Researcher: The target is a bacterial methionine–tRNA ligase: MSDSETPAPESACEQIPAEAPPASPAKATITYDDFCKLDLRVGKIVEVADHPNADKLLVLQVDLGNEKRQLLAGIKQYYSHESLLGRNIIVVANLAPRKMRGLESQGMLIAASTDDEKSDVVILTTEKDTPPGATCS

The starting nanobody, numbered sequentially, is: EVQLVESGGGLVQPGGSLRLSCAASGGDIFFSAMGWFRQAPGKEREFVAAISWMFDETAYADSVKGRFTISADNSKNTAYLQMNSLKPEDTAVYYCAKRGRRGWADWGQGTLVTVSS

Modelled complex:
Amino acid sequence: MSDSETPAPESACEQIPAEAPPASPAKATITYDDFCKLDLRVGKIVEVADHPNADKLLVLQVDLGNEKRQLLAGIKQYYSHESLLGRNIIVVANLAPRKMRGLESQGMLIAASTDDEKSDVVILTTEKDTPPGATCS
Amino acid sequence: EVQLVESGGGLVQPGGSLRLSCAASGGDIFFSAMGWFRQAPGKEREFVAAISWMFDETAYADSVKGRFTISADNSKNTAYLQMNSLKPEDTAVYYCAKRGRRGWADWGQGTLVTVSS
């Protein structure tokens, strides 16, 4: 019974009843083929800078072994530059590039948020020293 | 827990203007998309406009393009909807919402906009 939708960012296709106190639905089940569409790589942070136009963003240069990439990440309030430099991260390497407050981000790092208010944001890394560019599965 | 409060609604003549505000408390809207929706009597809630301040991206329903402008002031934790060239068809209760993990959430209680002569 979902019918014609207002043009909107991807969320407009979900119907929310007025005045109902609905629980947010869980994300849909995906197939293994869906998972295989992700290109997950180990990257190494080789440079950290503040974003000139966004107080909560860091600009990271990330070594993926065969290339270096610029990633933007909203983790400034949780991590110092020193704590990030040289650290391995997990990168979604096949996201389309996207501008964030005027600078391009060419992927994203993966992090865990401890709650919806983001009281803490914890970046994912490798347990052992791992070469930049290693694939994740 | 984020709470959204809309304000700025009222009675206006066709061709007039209003500016709606959506103030957020209990959470930061900096990293979230914010949206405006409306519901006219007897109709379903429909999308009006959305903004991501972080990505400098906006989206508008076709029925409001060129007349409405969505904006955000991150320092005030507030989103705005500037409504110009108002028509009687724009009469509705306007709601704001924050983009959550799986959809629009944290709906405000709404502000009534009436456009009539």

Modeller: All structures and outcomes here come from computation, with no affinity measured.

Researcher: Binder Phe30 touches target Lys56, binder Asp56 forms a salt bridge with target Arg101, and binder Arg102 lies against target Pro25 and Ala26. With Phe30 to Met, Asp56 to Leu and Arg102 to Lys, is predicted binding better, worse or the same?

Modeller: Far worse, with no reliable pose. Leucine cannot keep the salt bridge, which may contribute.

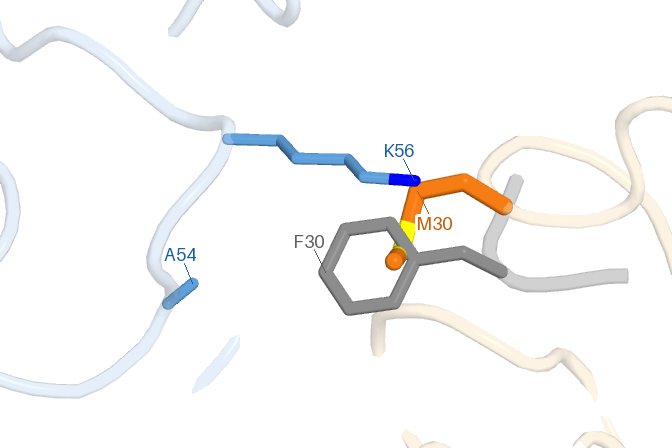
Phe30 to Met overlaid near target Ala54 and Lys56, with old side chains gray, new ones orange and target residues blue. Each close-up shows one of several predicted models, with close polar atoms joined by dashes; the text counts only contacts that most of the models share.

Researcher: Evaluate Phe31 to Tyr, Ala33 to Thr and Trp53 to Val. Phe31 touches target Lys56 and Gly74, Ala33 has no steady partner, and Trp53 packs against target Arg101 with a backbone hydrogen bond.

Modeller: Predicted affinity decreases, and the pose is uncertain. Valine may cover the arginine poorly.

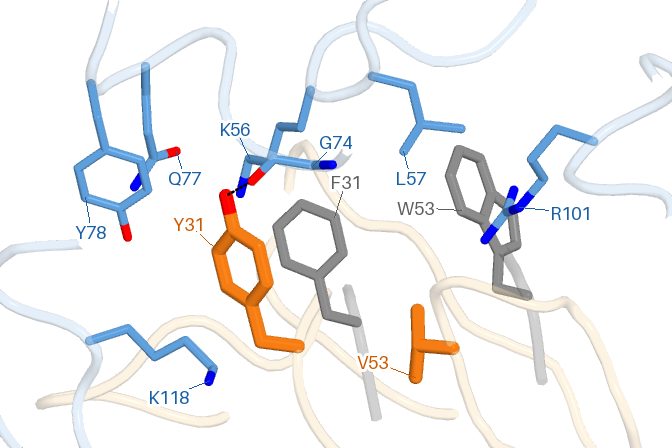
Phe31 to Tyr and Trp53 to Val near target Lys56, Gly74 and Arg101.

Researcher: Binder Phe55 rests on target Arg98 and Met100. What follows from Phe55 to Ala, with Asp56 to Leu and Arg102 to Lys again?

Modeller: Modelled binding becomes much weaker, without a settled pose. Losing both a ring and an acid probably costs packing and charge pairing.

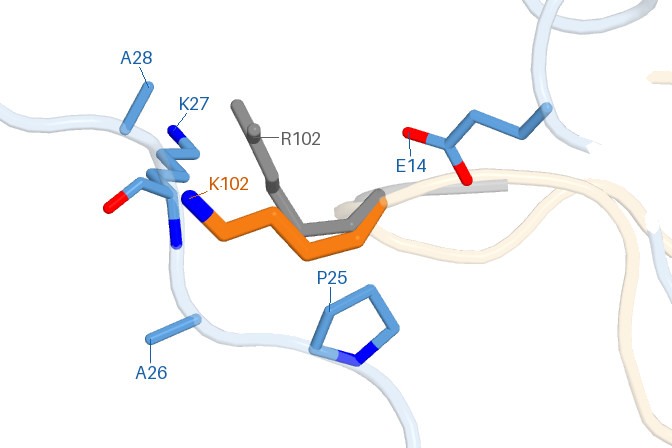
Arg102 to Lys overlaid near target Pro25, Ala26 and Lys27.

Researcher: Binder Asp28 pairs with target Lys56, Asp56 pairs with target Arg101, and Ala50 has no steady contact. How do Asp28 to Glu, Ala50 to Phe and Asp56 to Ile compare with the running best?

Modeller: Far worse, with no dependable pose predicted. Hydrophobic residues at 56 keep accompanying losses, though never alone.

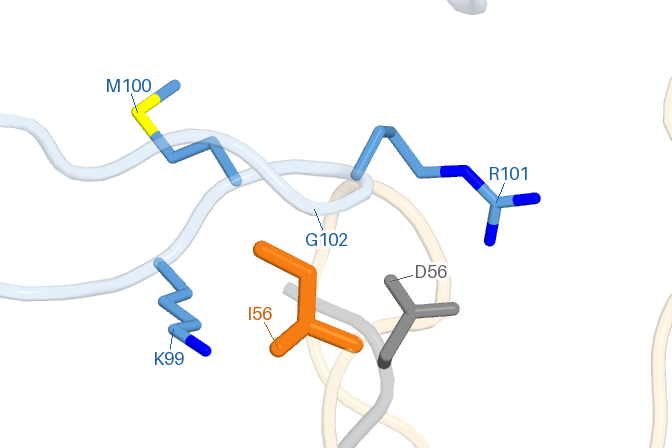
Asp56 to Ile overlaid near target Met100 and Arg101.

Researcher: Evaluate Ala50 to Trp, Trp53 to Gly and Phe55 to Thr, replacing that alanine and the rings against target Arg98, Met100 and Arg101.

Modeller: Predicted affinity falls sharply, and no clear pose emerges. Removing both rings plausibly strips away too much packing.

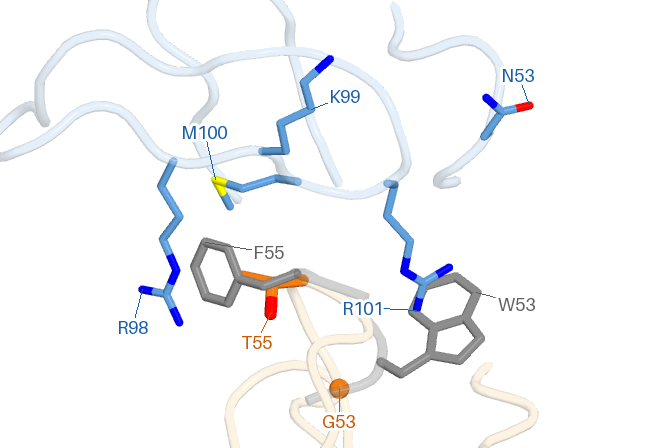
Phe55 to Thr and Trp53 to Gly near target Arg98, Met100 and Arg101.

Researcher: What consequence do Trp53 to Glu and Asp106 to Met have? Trp53 lies against target Arg101, while Asp106 has no steady partner.

Modeller: Predicted binding becomes stronger, and both carry forward. In a shifted pose, Glu53 keeps the backbone hydrogen bond and adds a salt bridge to Arg101, which binder Phe30 now touches too. Charge pairing may help, though Met106, also without steady contacts, could contribute.

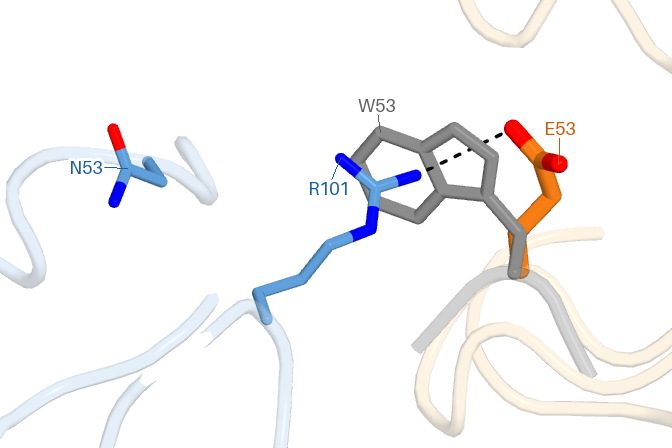
Trp53 to Glu near target Asn53 and Arg101.

Researcher: Binder Asp28 pairs with target Lys56, and Phe30 touches target Lys56, Leu57 and Arg101. Is Asp28 to Gln with Phe30 to Gln better, worse or the same?

Modeller: Far worse in the prediction, with no trustworthy pose. Glutamine probably replaces neither the charge nor the broad hydrophobic face.

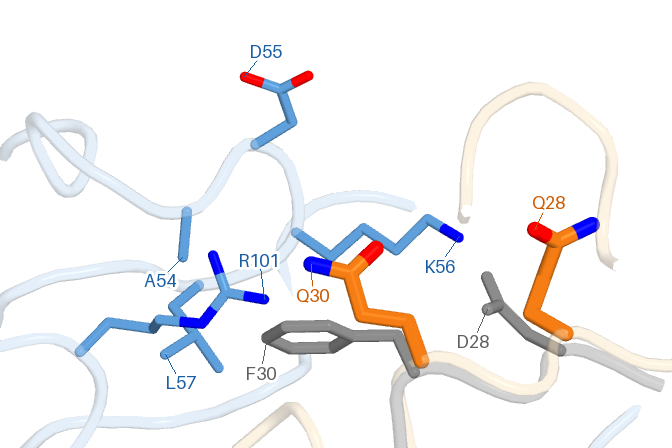
Phe30 to Gln and Asp28 to Gln overlaid near target Lys56, Leu57 and Arg101.

Researcher: Evaluate Asp56 to Glu, Arg101 to His and Arg102 to Tyr. Asp56 pairs with target Arg101, the binder's own Arg101 lacks steady contacts, and Arg102 grazes target Ser24 to Ala26.

Modeller: Predicted affinity increases, giving a new running best. The pose moves, and Glu56 packs against target Arg101 without the salt bridge. His101 touches target Lys27 with a backbone hydrogen bond, and Tyr102 covers target Pro25 to Lys27. Rings may suit this stretch better than positive charges near a lysine.

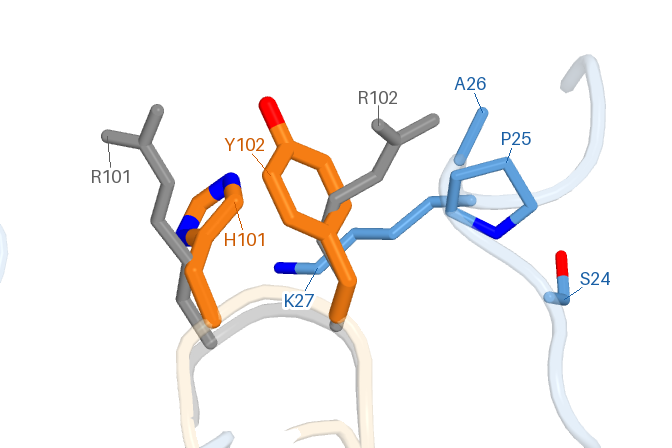
Arg102 to Tyr and Arg101 to His overlaid near target Pro25, Ala26 and Lys27.

Researcher: What follows from Phe30 to Ile, Glu57 to Gln and Tyr102 to Glu? They replace the ring on target Lys56, Leu57 and Arg101, a salt bridge to target Arg98, and that new tyrosine.

Modeller: Modelled binding becomes much weaker, and the pose is unresolved. Any of those losses could be responsible.

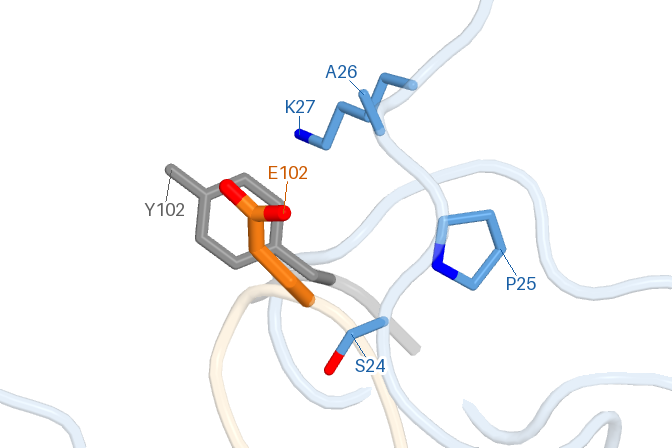
Tyr102 to Glu near target Pro25, Ala26 and Lys27.

Researcher: How do Phe30 to Trp, Ala50 to Leu and Glu53 to Gln compare? Phe30 sits as before, Ala50 now touches target Ile16, and Glu53 pairs with target Arg101.

Modeller: They are predicted to be far worse. Trp30 adds target Ala54, but Leu50 loses Ile16 and Gln53 loses the salt bridge, which binder Glu56 takes up. The larger side chains may fit poorly, since the pose shifts.

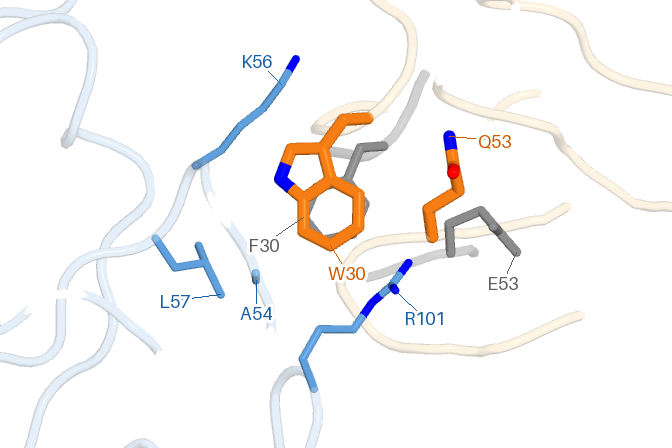
Phe30 to Trp and Glu53 to Gln near target Ala54, Lys56, Leu57 and Arg101.

Researcher: Evaluate Glu53 to Trp and Phe55 to Tyr, at the contacts with target Arg101 and with target Arg98 and Met100, respectively.

Modeller: Predicted affinity decreases. Trp53 swaps the salt bridge for packing, and Tyr55 also reaches target Glu14. The shifted pose costs binder Phe30 its Arg101 contact and binder His101 its hydrogen bond, perhaps outweighing that gain.

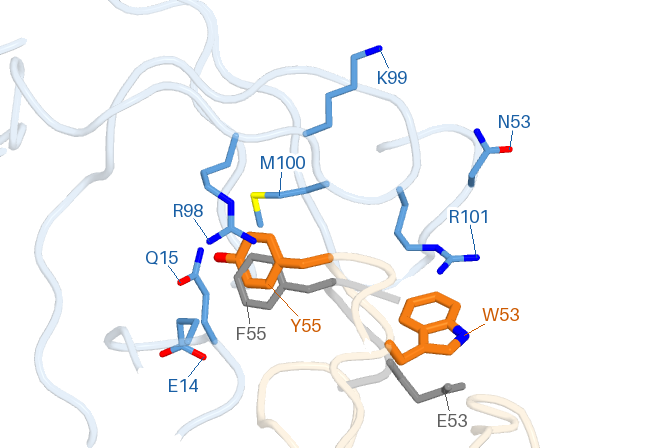
Phe55 to Tyr and Glu53 to Trp near target Glu14, Arg98, Met100 and Arg101.

Researcher: At those same positions, what follows from Glu53 to Tyr and Phe55 to Tyr, plus Ala33 to Pro, where alanine brushes target Ile16?

Modeller: Predicted binding becomes stronger, and all three stay. Tyr53 lies against target Arg101, binder Glu56 forms the salt bridge, and Tyr55 keeps target Arg98 and Met100. As the pose shifts, binder Phe30 gains target Ala54 and Phe31 gains target Lys118. The previous variant also has Tyr55, so the difference lies in Tyr53, Pro33 or both. Proline has no steady contact but might stiffen its loop.

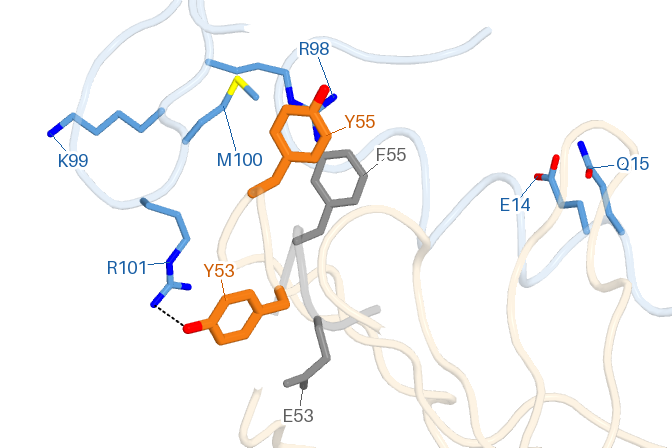
Phe55 to Tyr and Glu53 to Tyr near target Arg98, Met100 and Arg101.

Researcher: Binder Gly26 and Gly27 graze target Glu117, and Arg99 touches target Ala12. Are Gly26 to Asn, Gly27 to Val and Arg99 to Ile better, worse or the same?

Modeller: Worse, as modelled. Asn26 packs against Glu117 and Ile99 against target Pro17, but binder Lys98 loses its salt bridge to Glu117 and Phe31 loses Lys118. Those losses may outweigh the new packing.

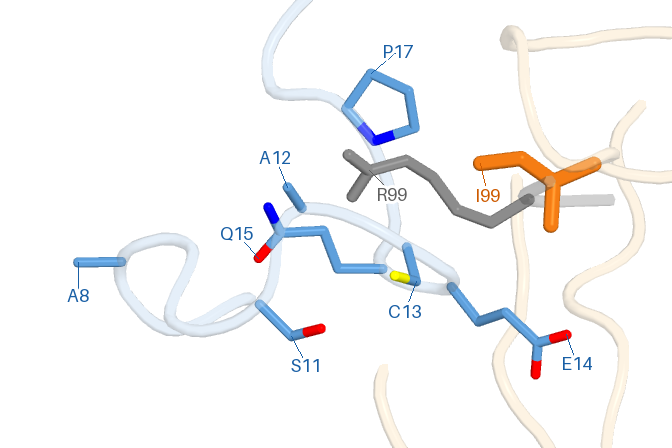
Arg99 to Ile near target Ala12 and Pro17.

Researcher: Evaluate Ala50 to Ser, Tyr55 to Gly and Tyr102 to Asn. Ala50 brushes target Pro9, Tyr55 covers target Arg98 and Met100, and Tyr102 covers target Ser24, Ala26 and Lys27.

Modeller: Predicted affinity drops steeply, leaving no credible pose. Removing rings from two separate patches is the likely cause.

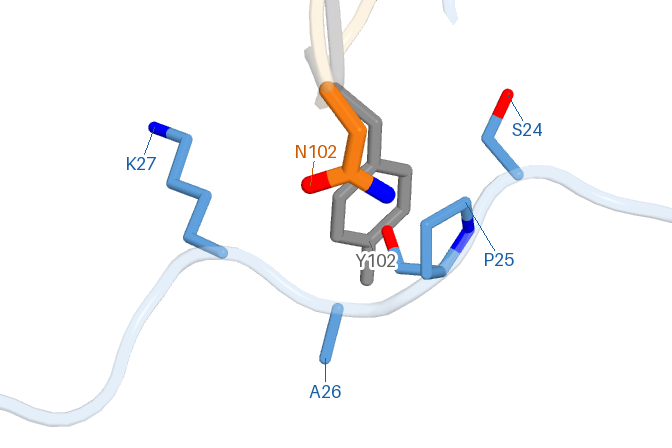
Tyr102 to Asn overlaid near target Ser24, Ala26 and Lys27.

Researcher: What follows from Tyr53 to Ile, Glu57 to Thr and Tyr102 to Asp? The tyrosines sit as before, and Glu57 touches target Thr6 and pairs with target Arg98.

Modeller: Modelled binding becomes much weaker. Ile53 keeps only the backbone hydrogen bond, Thr57 loses both partners, and Asp102 merely skims its patch. The replacements seem too short to maintain these contacts.

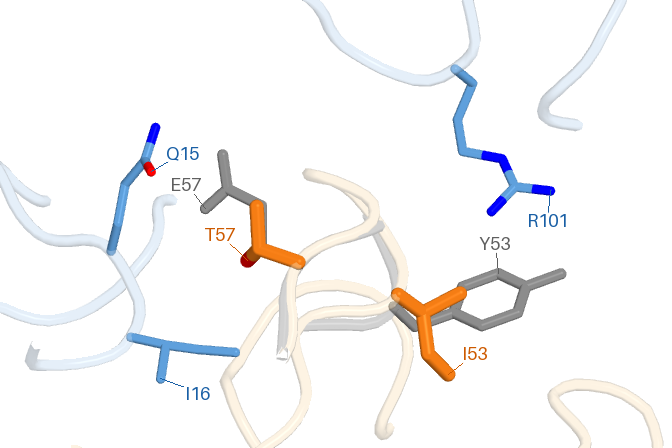
Glu57 to Thr and Tyr53 to Ile overlaid near target Gln15, Ile16 and Arg101.

Researcher: Binder Phe31 touches target Lys56, Gly74 and Lys118, and Arg99 touches target Ala12. How does Phe31 to Leu with Arg99 to Lys compare?

Modeller: It is predicted to be worse. Both new residues make only glancing contacts, and binder Lys98 loses its salt bridge. Leucine may fill the ring's space incompletely.

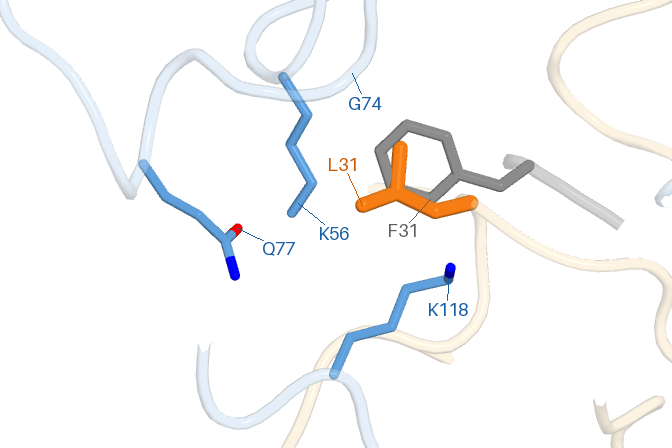
Phe31 to Leu near target Lys56, Gly74 and Lys118.

Researcher: Evaluate Phe31 to Gly at that site, with Ala50 to Val beside target Pro9.

Modeller: Predicted affinity decreases greatly. Gly31 only grazes target Lys118, Val50 has no steady partner, and binder Lys98 again loses its bridge. Emptying the ring's space probably loosens the interface.

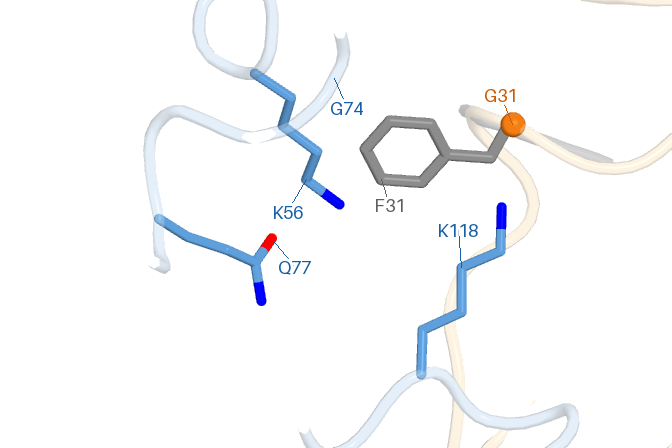
Phe31 to Gly near target Lys56, Gly74 and Lys118.

Researcher: What follows from Phe31 to Ile there, with Gly100 to Asp, where glycine brushes target Asp116?

Modeller: Predicted binding becomes much weaker. Ile31 makes only slight contact, Asp100 sits near the like-charged Asp116, and binder Lys98 loses its bridge. Poor packing and repulsion may both contribute.

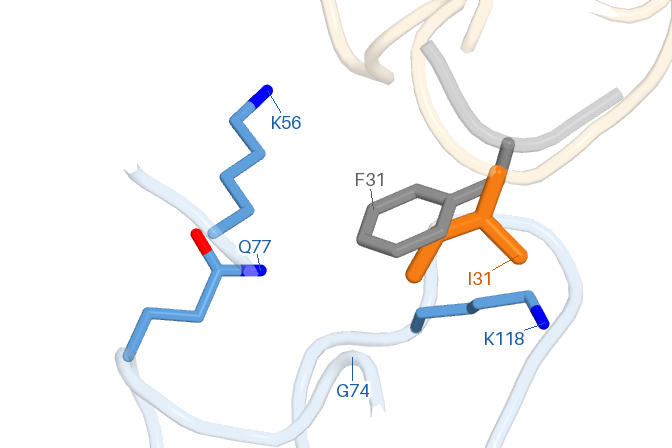
Phe31 to Ile near target Lys56, Gly74 and Lys118.

Researcher: Which design is best overall?

Modeller: The one carrying Pro33, Tyr53, Tyr55, Glu56, His101, Tyr102 and Met106. It is predicted to bind far better than the start, with moderate confidence in its interface.

Its sequence is: EVQLVESGGGLVQPGGSLRLSCAASGGDIFFSPMGWFRQAPGKEREFVAAISYMYEETAYADSVKGRFTISADNSKNTAYLQMNSLKPEDTAVYYCAKRGHYGWAMWGQGTLVTVSS

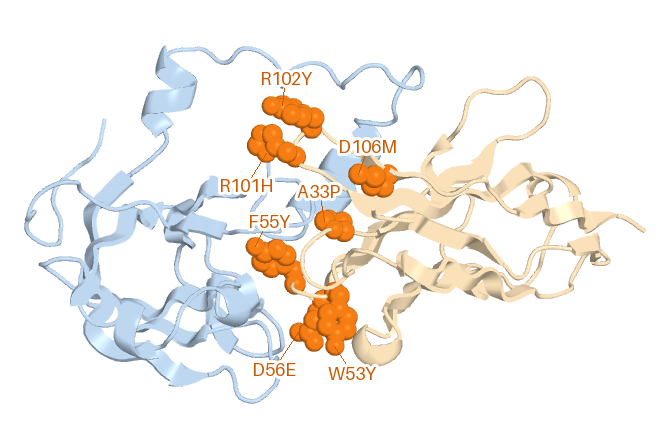
The final complex, with the target pale blue, the binder pale orange and changed side chains as orange spheres.

Researcher: What does this target want from a binder?

Modeller: The predictions favor rings and acids around target Arg98, Met100 and Arg101: binder Tyr53 and Tyr55 for packing, Glu56 and Glu57 for salt bridges, and Met54 for packing and a backbone hydrogen bond. They favor binder Phe30 and Phe31 around target Lys56, His101 and Tyr102 near target Lys27, and Lys98 paired with target Glu117.

They disfavor small or aliphatic replacements for those rings, hydrophobic residues at binder position 56, bulk at 50, and an acid facing target Asp116. Substitutions always come in groups here, so each individual preference remains an inference.